Client: The target is a luciferase domain-containing protein from Actinomadura, possibly just one domain of it.

Target sequence: MADTAGENGGRLLEQVGSWPDVAVVRADCGLGSALAADGRQVLHLHGGDEAEFRLTRPVLERLGAALAGSGRVRVRPGGEWVAVRLDTDSDMALALSLTSVALKATTGTRAPSPCGALADVPG

Starting nanobody sequence: QVQLVESGGGLVQPRGSLRLSCAASGFTVNNFIISWYRQAPGKEREMVSTILPGVDSGNYSDSVKGRFTISRDNAKNTVYLHMNSLKPEDTAVYYCNAPVDPDGPWGQGTQVTVSS

Backbone model:
Amino acid sequence: MADTAGENGGRLLEQVGSWPDVAVVRADCGLGSALAADGRQVLHLHGGDEAEFRLTRPVLERLGAALAGSGRVRVRPGGEWVAVRLDTDSDMALALSLTSVALKATTGTRAPSPCGALADVPG
Amino acid sequence: QVQLVESGGGLVQPRGSLRLSCAASGFTVNNFIISWYRQAPGKEREMVSTILPGVDSGNYSDSVKGRFTISRDNAKNTVYLHMNSLKPEDTAVYYCNAPVDPDGPWGQGTQVTVSS
């Protein structure tokens, strides 16, 4: 059971939230916290044992197979977000690296796809 | 201060081989995704190869698969790109990148020229 995932998520956000030109905000899916840059949310934490990273389609075309083949990253068909469990120090290192990749993803991507969290009905 | 320094480029004949090095300081290479990119004159930078934290195998673009191998030497804090069966279209400036923070580091690049 991943009983410390919320603590590791908090540590991840504390570290990456100190980076330049980013902000910790409420996730736009309605569940939990997010890291945002330039008005775009690139990392979501929903209080569980996983972090989700918005990598965009062009990044996933280059890295998706390597990420999925590692056994460390869940890649949904057709999605722009990947999920990583936050259990080990190696997981945390991968999460830091993916945060940086997500921040570097171009703004040329059209409308963002929703993250993997349960989508709340607006309003 | 985090830094990446590429080296090992040069002029090589077609079907030749070359090993590029990406030496890191200020961070541990095995803790980050490390990628090689290349940029030929007048073209956009393209990904060549990537190696993930804690994984010894790499991923490759279709244009280099089977000819290039990425590897990591943790004792030297260095990532290598072993290039075999080189072709004139491999001519480019090669860069390594580690996403330690949103801005980098990127190396300064190393020129590879494959004579025609």

Consultant: All structures and binding effects here come from calculation rather than experiment.

Client: Numbering each chain sequentially, what does p.Asn59Lys do in the nanobody's CDR2?

Consultant: Predicted affinity falls. The change swaps a neutral amide for a long, positive side chain, but neither version settles into a reliable pose, so contacts cannot explain the result. The starting design remains the baseline.

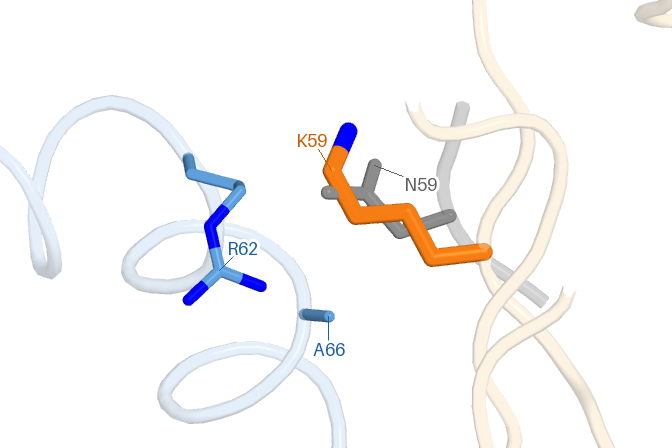
Close-up of p.Asn59Lys with target Arg62 and Ala66, showing the old side chain in gray, the new in orange and target residues in blue. In every panel, a dashed line is a polar contact in that particular model; the text follows the consensus of the predictions, so the two can differ.

Client: And p.Ile33Leu, in CDR1?

Consultant: Predicted binding is essentially unchanged. The two residues are hydrophobic isomers, and the pose stays uncertain with either. Ile33 is retained.

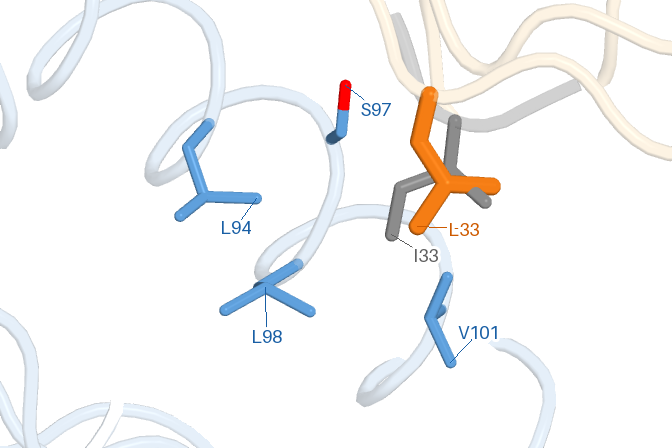
The p.Ile33Leu change with target Leu94, Ser97, Leu98 and Val101.

Client: What about its neighbor, p.Phe32Gly?

Consultant: This mutant is predicted to bind better and becomes the baseline. A credible pose now emerges, with Gly32 just grazing target Ser97. Since glycine offers so little contact itself, I infer that removing the ring helps the surrounding loop settle against the target helix.

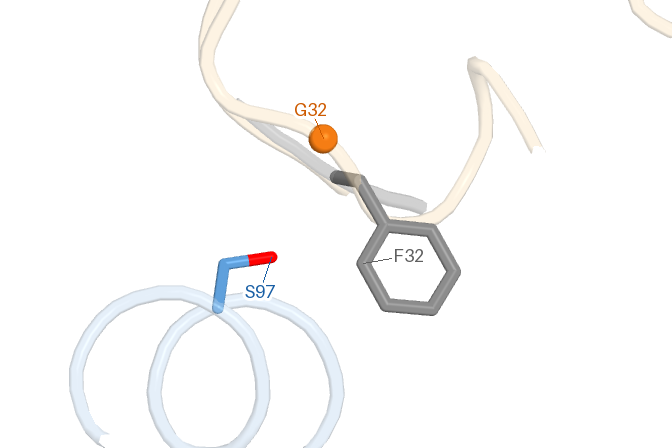
The p.Phe32Gly change beside target Ser97.

Client: How does p.Pro53Leu fare in CDR2?

Consultant: It is strongly disfavored by the calculation. Baseline Pro53 rests against target Ala93 and Leu94, and its backbone hydrogen-bonds to target Arg72. With leucine, the pose becomes unreliable. Proline's compact ring restrains the backbone and may hold the loop in a fitting shape.

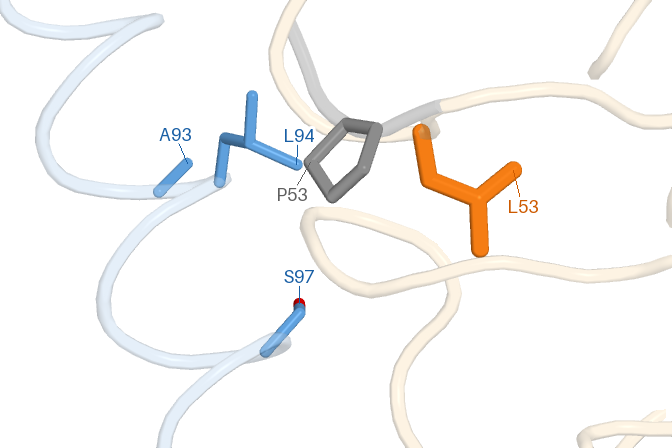
The p.Pro53Leu mutant laid onto the earlier pose, with target Ala93, Leu94 and Ser97.

Client: And p.Pro53Ile?

Consultant: Predicted affinity again falls sharply, and no dependable pose remains. Leucine and isoleucine both suit a nonpolar patch chemically, so the position appears to need proline's geometry as well. Pro53 stays.

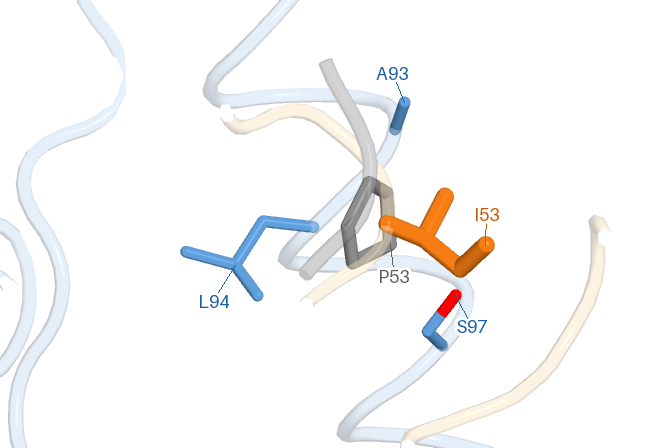
The p.Pro53Ile change with target Ala93, Leu94 and Ser97.

Client: What happens with p.Gly54Asp?

Consultant: The modelled interaction gets weaker. Gly54 only brushes target Arg72 and Ser90, and the aspartate mutant has no well-defined placement. This part of CDR2 may have little room for a side chain, or may depend on glycine's backbone freedom.

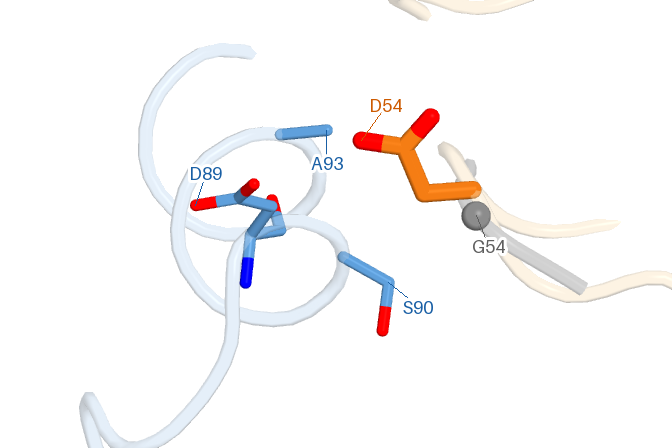
The p.Gly54Asp mutant laid onto the earlier pose, with target Asp89, Ser90 and Ala93.

Client: Does p.Gly54His behave differently?

Consultant: It too is predicted to bind worse. His54 does lie against target Ser90 and Ala93, so extra contact alone is not enough. A loop shape that prefers glycine would account for both mutants, and Gly54 is kept.

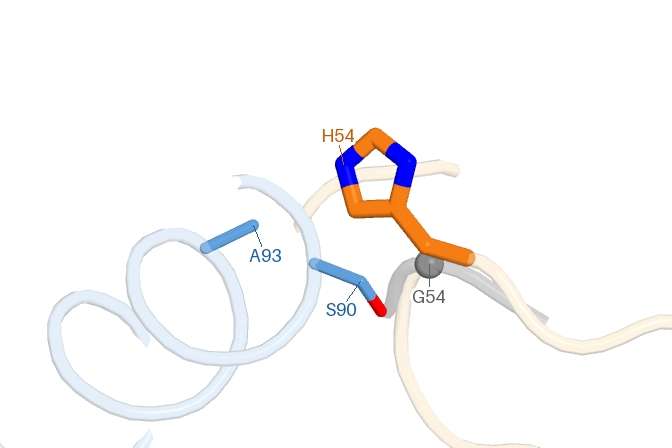
The p.Gly54His change with target Ser90 and Ala93.

Client: What of p.Thr50Met, also in CDR2?

Consultant: That is predicted to impair binding. Thr50 sits against target Ala66, whereas methionine leaves the pose in doubt. The longer side chain may be hard to accommodate so close to the helix.

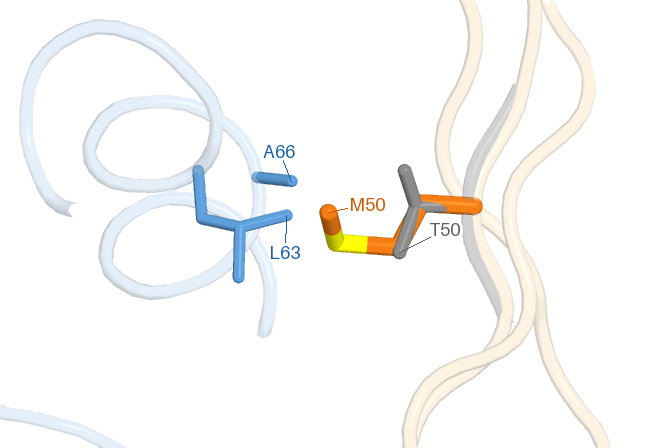
The p.Thr50Met mutant laid onto the earlier pose, with target Leu63 and Ala66.

Client: In CDR3, what does p.Asp101Glu do?

Consultant: Predicted affinity holds about level, so Asp101 stays. The aspartate touches target Lys104 and forms a salt bridge with it, while glutamate makes no consistent target contact. That suggests the bridge contributes little, as is common for exposed charge pairs.

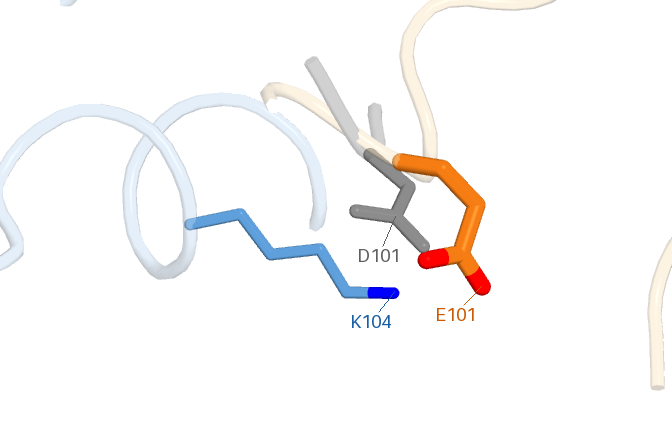
The p.Asp101Glu change near target Lys104.

Client: And p.Ile33Phe together with p.Leu52Ser?

Consultant: The pair is predicted to bind much worse, with no trustworthy pose. In the baseline, Ile33 nestles against target Leu94, Ser97 and Leu98, and CDR2's Leu52 meets target Ser70. A rigid ring could crowd the first site and serine could underfill the second, but their effects cannot be separated.

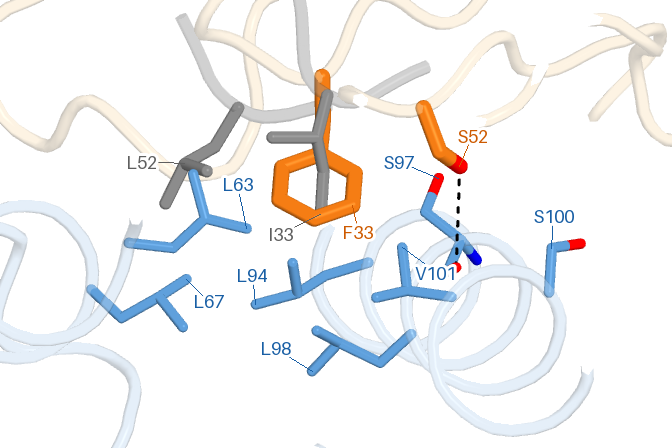
The p.Ile33Phe and p.Leu52Ser changes with target Leu63, Leu67, Leu94, Ser97, Leu98 and Val101.

Client: How about p.Gly58Thr in CDR2 with p.Gly104Trp in CDR3?

Consultant: The modelled interaction gets much stronger, making this the new baseline. Neither glycine had a stable target contact. Thr58 only skims target Ala66, while Trp104 hydrogen-bonds to target Ser100 and leans on target Lys104. An indole suits such a spot, offering both a hydrogen-bond donor and a flat face for lysine's hydrocarbon stem.

The pose also shifts. The nanobody's Ile33 gains a backbone hydrogen bond to target Ser97, framework Met47 reaches target Arg62, and Thr50 moves from target Ala66 to Leu63. Its Pro102 loses contact with target Lys104. Tryptophan makes the more visible contribution, but neither change appears alone, so the credit belongs to the pair.

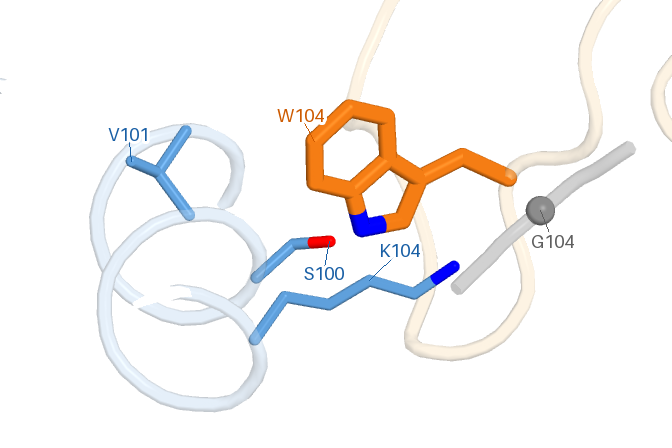
The p.Gly104Trp change with target Ser100, Val101 and Lys104, the old binder laid onto the new pose.

Client: What does p.Pro102Trp do in CDR3?

Consultant: Predicted affinity rises, and the change joins the baseline. Pro102 touches target Trp19; tryptophan keeps that contact and extends to target Pro20. Its broad ring plausibly covers more of this nonpolar loop surface, as aromatic rings pair well with both tryptophan and proline.

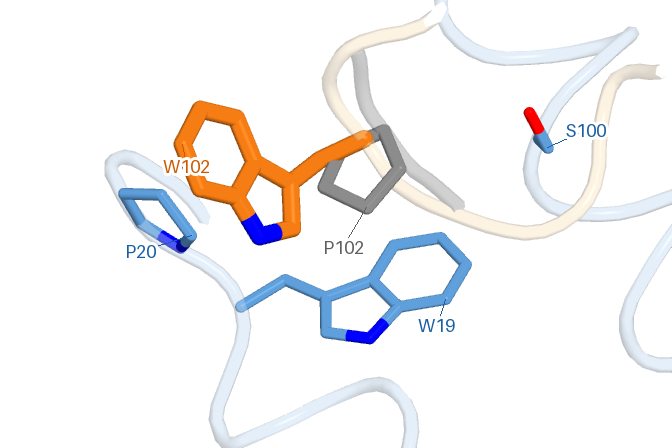
The p.Pro102Trp change with target Trp19, Pro20 and Ser100.

Client: And p.Ile33His?

Consultant: The calculation disfavors it heavily. Ile33 contacts target Leu94, Ser97 and Leu98 and has its backbone bond to Ser97; with histidine, the pose is no longer credible. A polar ring probably suits these leucines poorly, whereas an aliphatic side chain, like the leucine tolerated earlier, matches them.

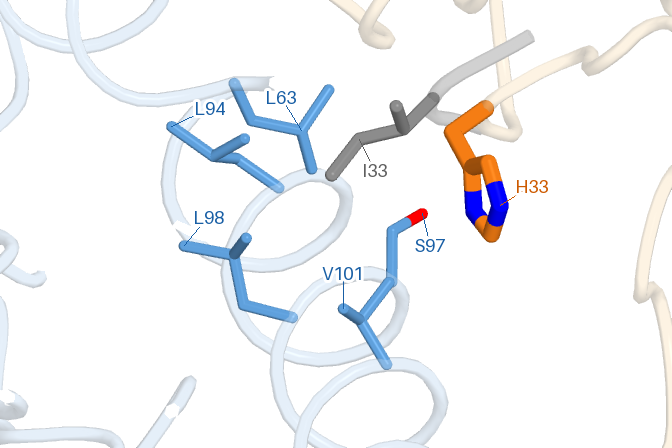
The p.Ile33His change with target Leu63, Leu94, Ser97, Leu98 and Val101.

Client: What if the original residue returns, with p.Gly32Phe?

Consultant: It is predicted to bind worse, so Gly32 stays. Glycine grazes target Ser97, and the ring adds only glancing contacts with target Ala93 and Leu96. The nanobody's Asp101 picks up target Trp19, but its Pro53 loses target Ala93. The bulk seems to disturb neighboring packing for little return.

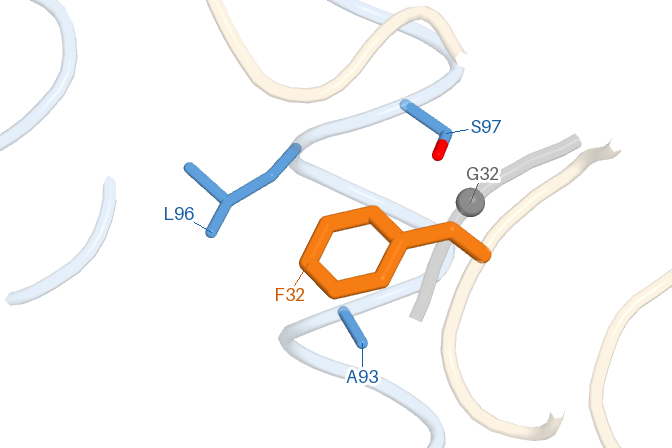
The p.Gly32Phe change with target Ala93, Leu96 and Ser97.

Client: How does p.Ser57Pro come out in CDR2?

Consultant: Predicted affinity drops steeply. Ser57 hydrogen-bonds to the backbone of target Ala66 and touches target Ser70; proline, which cannot donate a hydrogen bond, makes no lasting contact. Farther away, the nanobody's Asn31 leaves target Ala93, and its Ile33 and Asp101 lose their backbone bonds to target Ser97 and Ser100, respectively. Such scattered losses suggest that the whole binder sits less well.

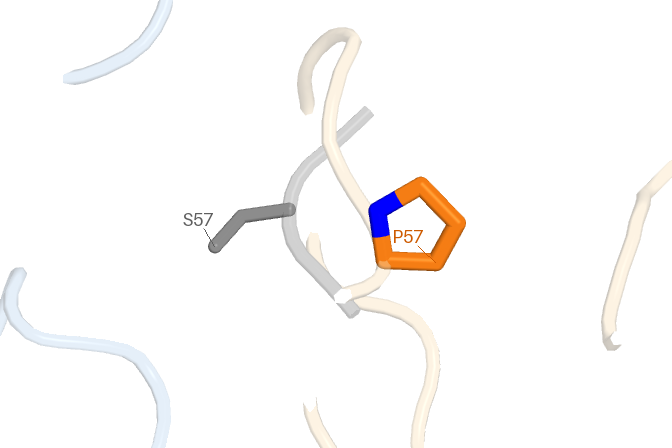
The p.Ser57Pro change, with the old binder laid onto the new pose and no target residue close enough to draw.

Client: What about combining p.Gly32Phe and p.Asp101Met?

Consultant: The modelled interaction gets far weaker. Phe32 brushes target Ser97, as glycine does. Met101 keeps the backbone bond to target Ser100 and adds contact with target Trp19, while the nanobody's Pro99 switches its backbone bond from target Ser97 to Ser100. Phe32 alone costs less, so methionine probably adds to the penalty in this setting, though the contacts do not explain its size.

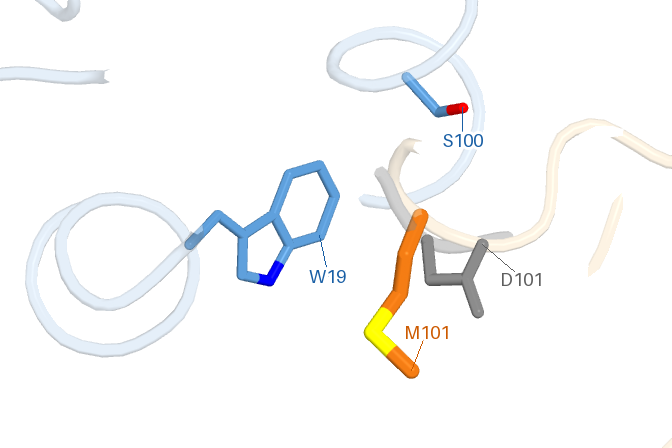
The p.Asp101Met change with target Trp19 and Ser100.

Client: And p.Thr50Asp with p.Thr58Tyr?

Consultant: This mutant is disfavored by the calculation. Asp50 keeps threonine's contact with target Leu63 and gains a salt bridge to target Arg62, while Tyr58, like threonine, only skims target Ala66. The nanobody's Ile33 loses target Leu98. Placing a charge beside leucine may cost more than the bridge repays, but either change could be responsible.

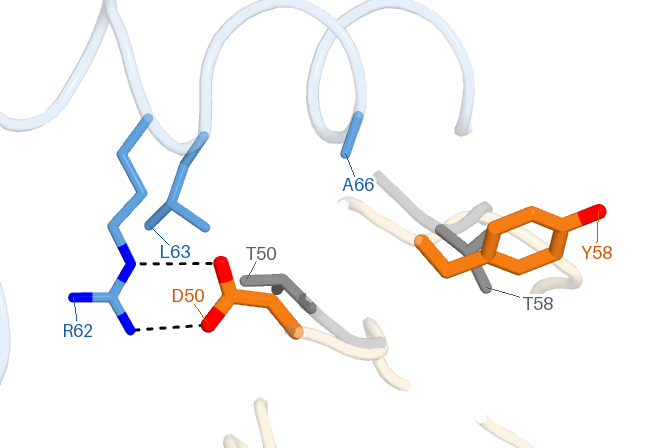
The p.Thr50Asp and p.Thr58Tyr changes with target Arg62, Leu63 and Ala66.

Client: What does p.Gly54Asn do?

Consultant: It is predicted to impair binding. Asn54 turns glycine's slight touch on target Ser90 into closer packing and a hydrogen bond, but the neighboring Pro53 loses target Ala93. Alongside aspartate and histidine, this suggests that a side chain here compromises the loop's fit.

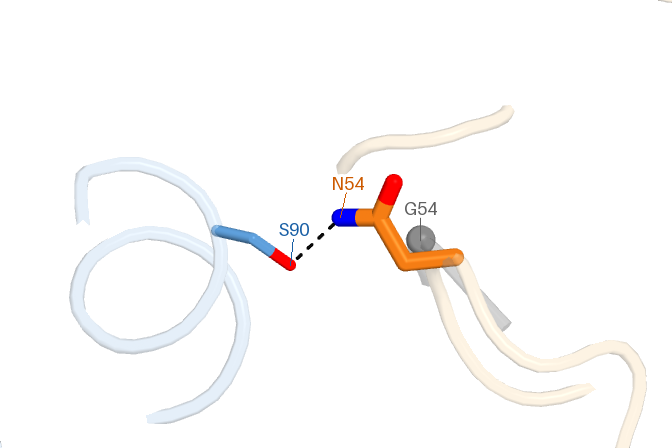
The p.Gly54Asn change beside target Ser90.

Client: And p.Asn59Leu together with p.Pro99Tyr in CDR3?

Consultant: Predicted affinity falls a long way, and the baseline stands. Leu59 still touches target Ala66 but cannot make asparagine's hydrogen bond to the backbone of target Arg62. Tyr99 retains proline's backbone bond to target Ser97 and its contact with target Val101. Elsewhere, the nanobody's Thr50 loses target Leu63, and its Leu52 loses target Ala66. The missing hydrogen bond may loosen CDR2, although replacing the rigid proline could also matter.

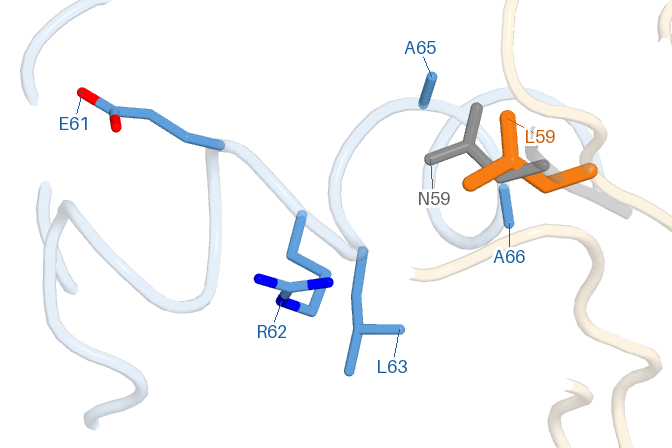
The p.Asn59Leu change with target Glu61, Arg62, Leu63, Ala65 and Ala66.

Client: Which design comes out best overall?

Consultant: The one carrying p.Phe32Gly, p.Gly58Thr, p.Pro102Trp and p.Gly104Trp. It is predicted to bind far better than the start, and its modelled interface is well defined.

Final sequence: QVQLVESGGGLVQPRGSLRLSCAASGFTVNNGIISWYRQAPGKEREMVSTILPGVDSTNYSDSVKGRFTISRDNAKNTVYLHMNSLKPEDTAVYYCNAPVDWDWPWGQGTQVTVSS

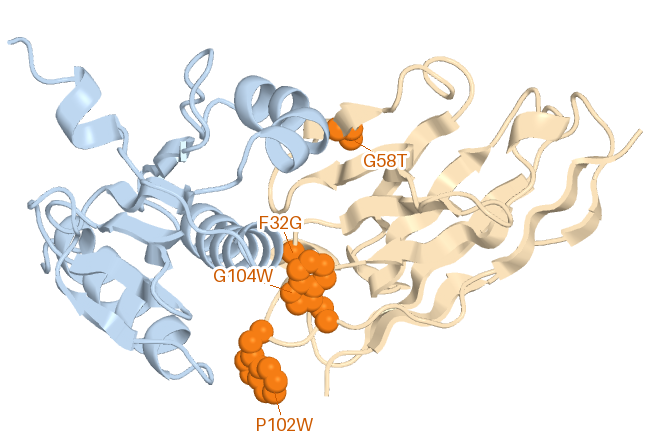
The whole final complex, with the target pale blue, the binder pale orange and side chains that differ from the start as orange spheres.

Client: So what does this target want from a binder?

Consultant: The predictions favor compact nonpolar residues against the target helix bearing Ala93, Leu94 and Leu98: an aliphatic side chain at nanobody position 33 and proline at 53, with glycine next to each, at 32 and 54. Backbone hydrogen bonds from the nanobody's Ile33, Pro99 and Asp101 engage Ser97 and Ser100 on that helix.

Along the target's stretch from Arg62 to Ser70, they favor keeping the small polar donors Ser57 and Asn59, which bond to its backbone, with Thr50 and Leu52 supplying packing. Large aromatics are favored in CDR3: Trp102 against target Trp19 and Pro20, and Trp104, introduced with Thr58, against target Ser100, Val101 and Lys104.

The calculations argue against bulk at nanobody positions 32 and 54, a polar ring at 33, methionine at 50, replacing Pro53, and proline at 57. An added hydrogen bond or salt bridge is no assurance of better predicted binding, particularly when existing packing is lost with it.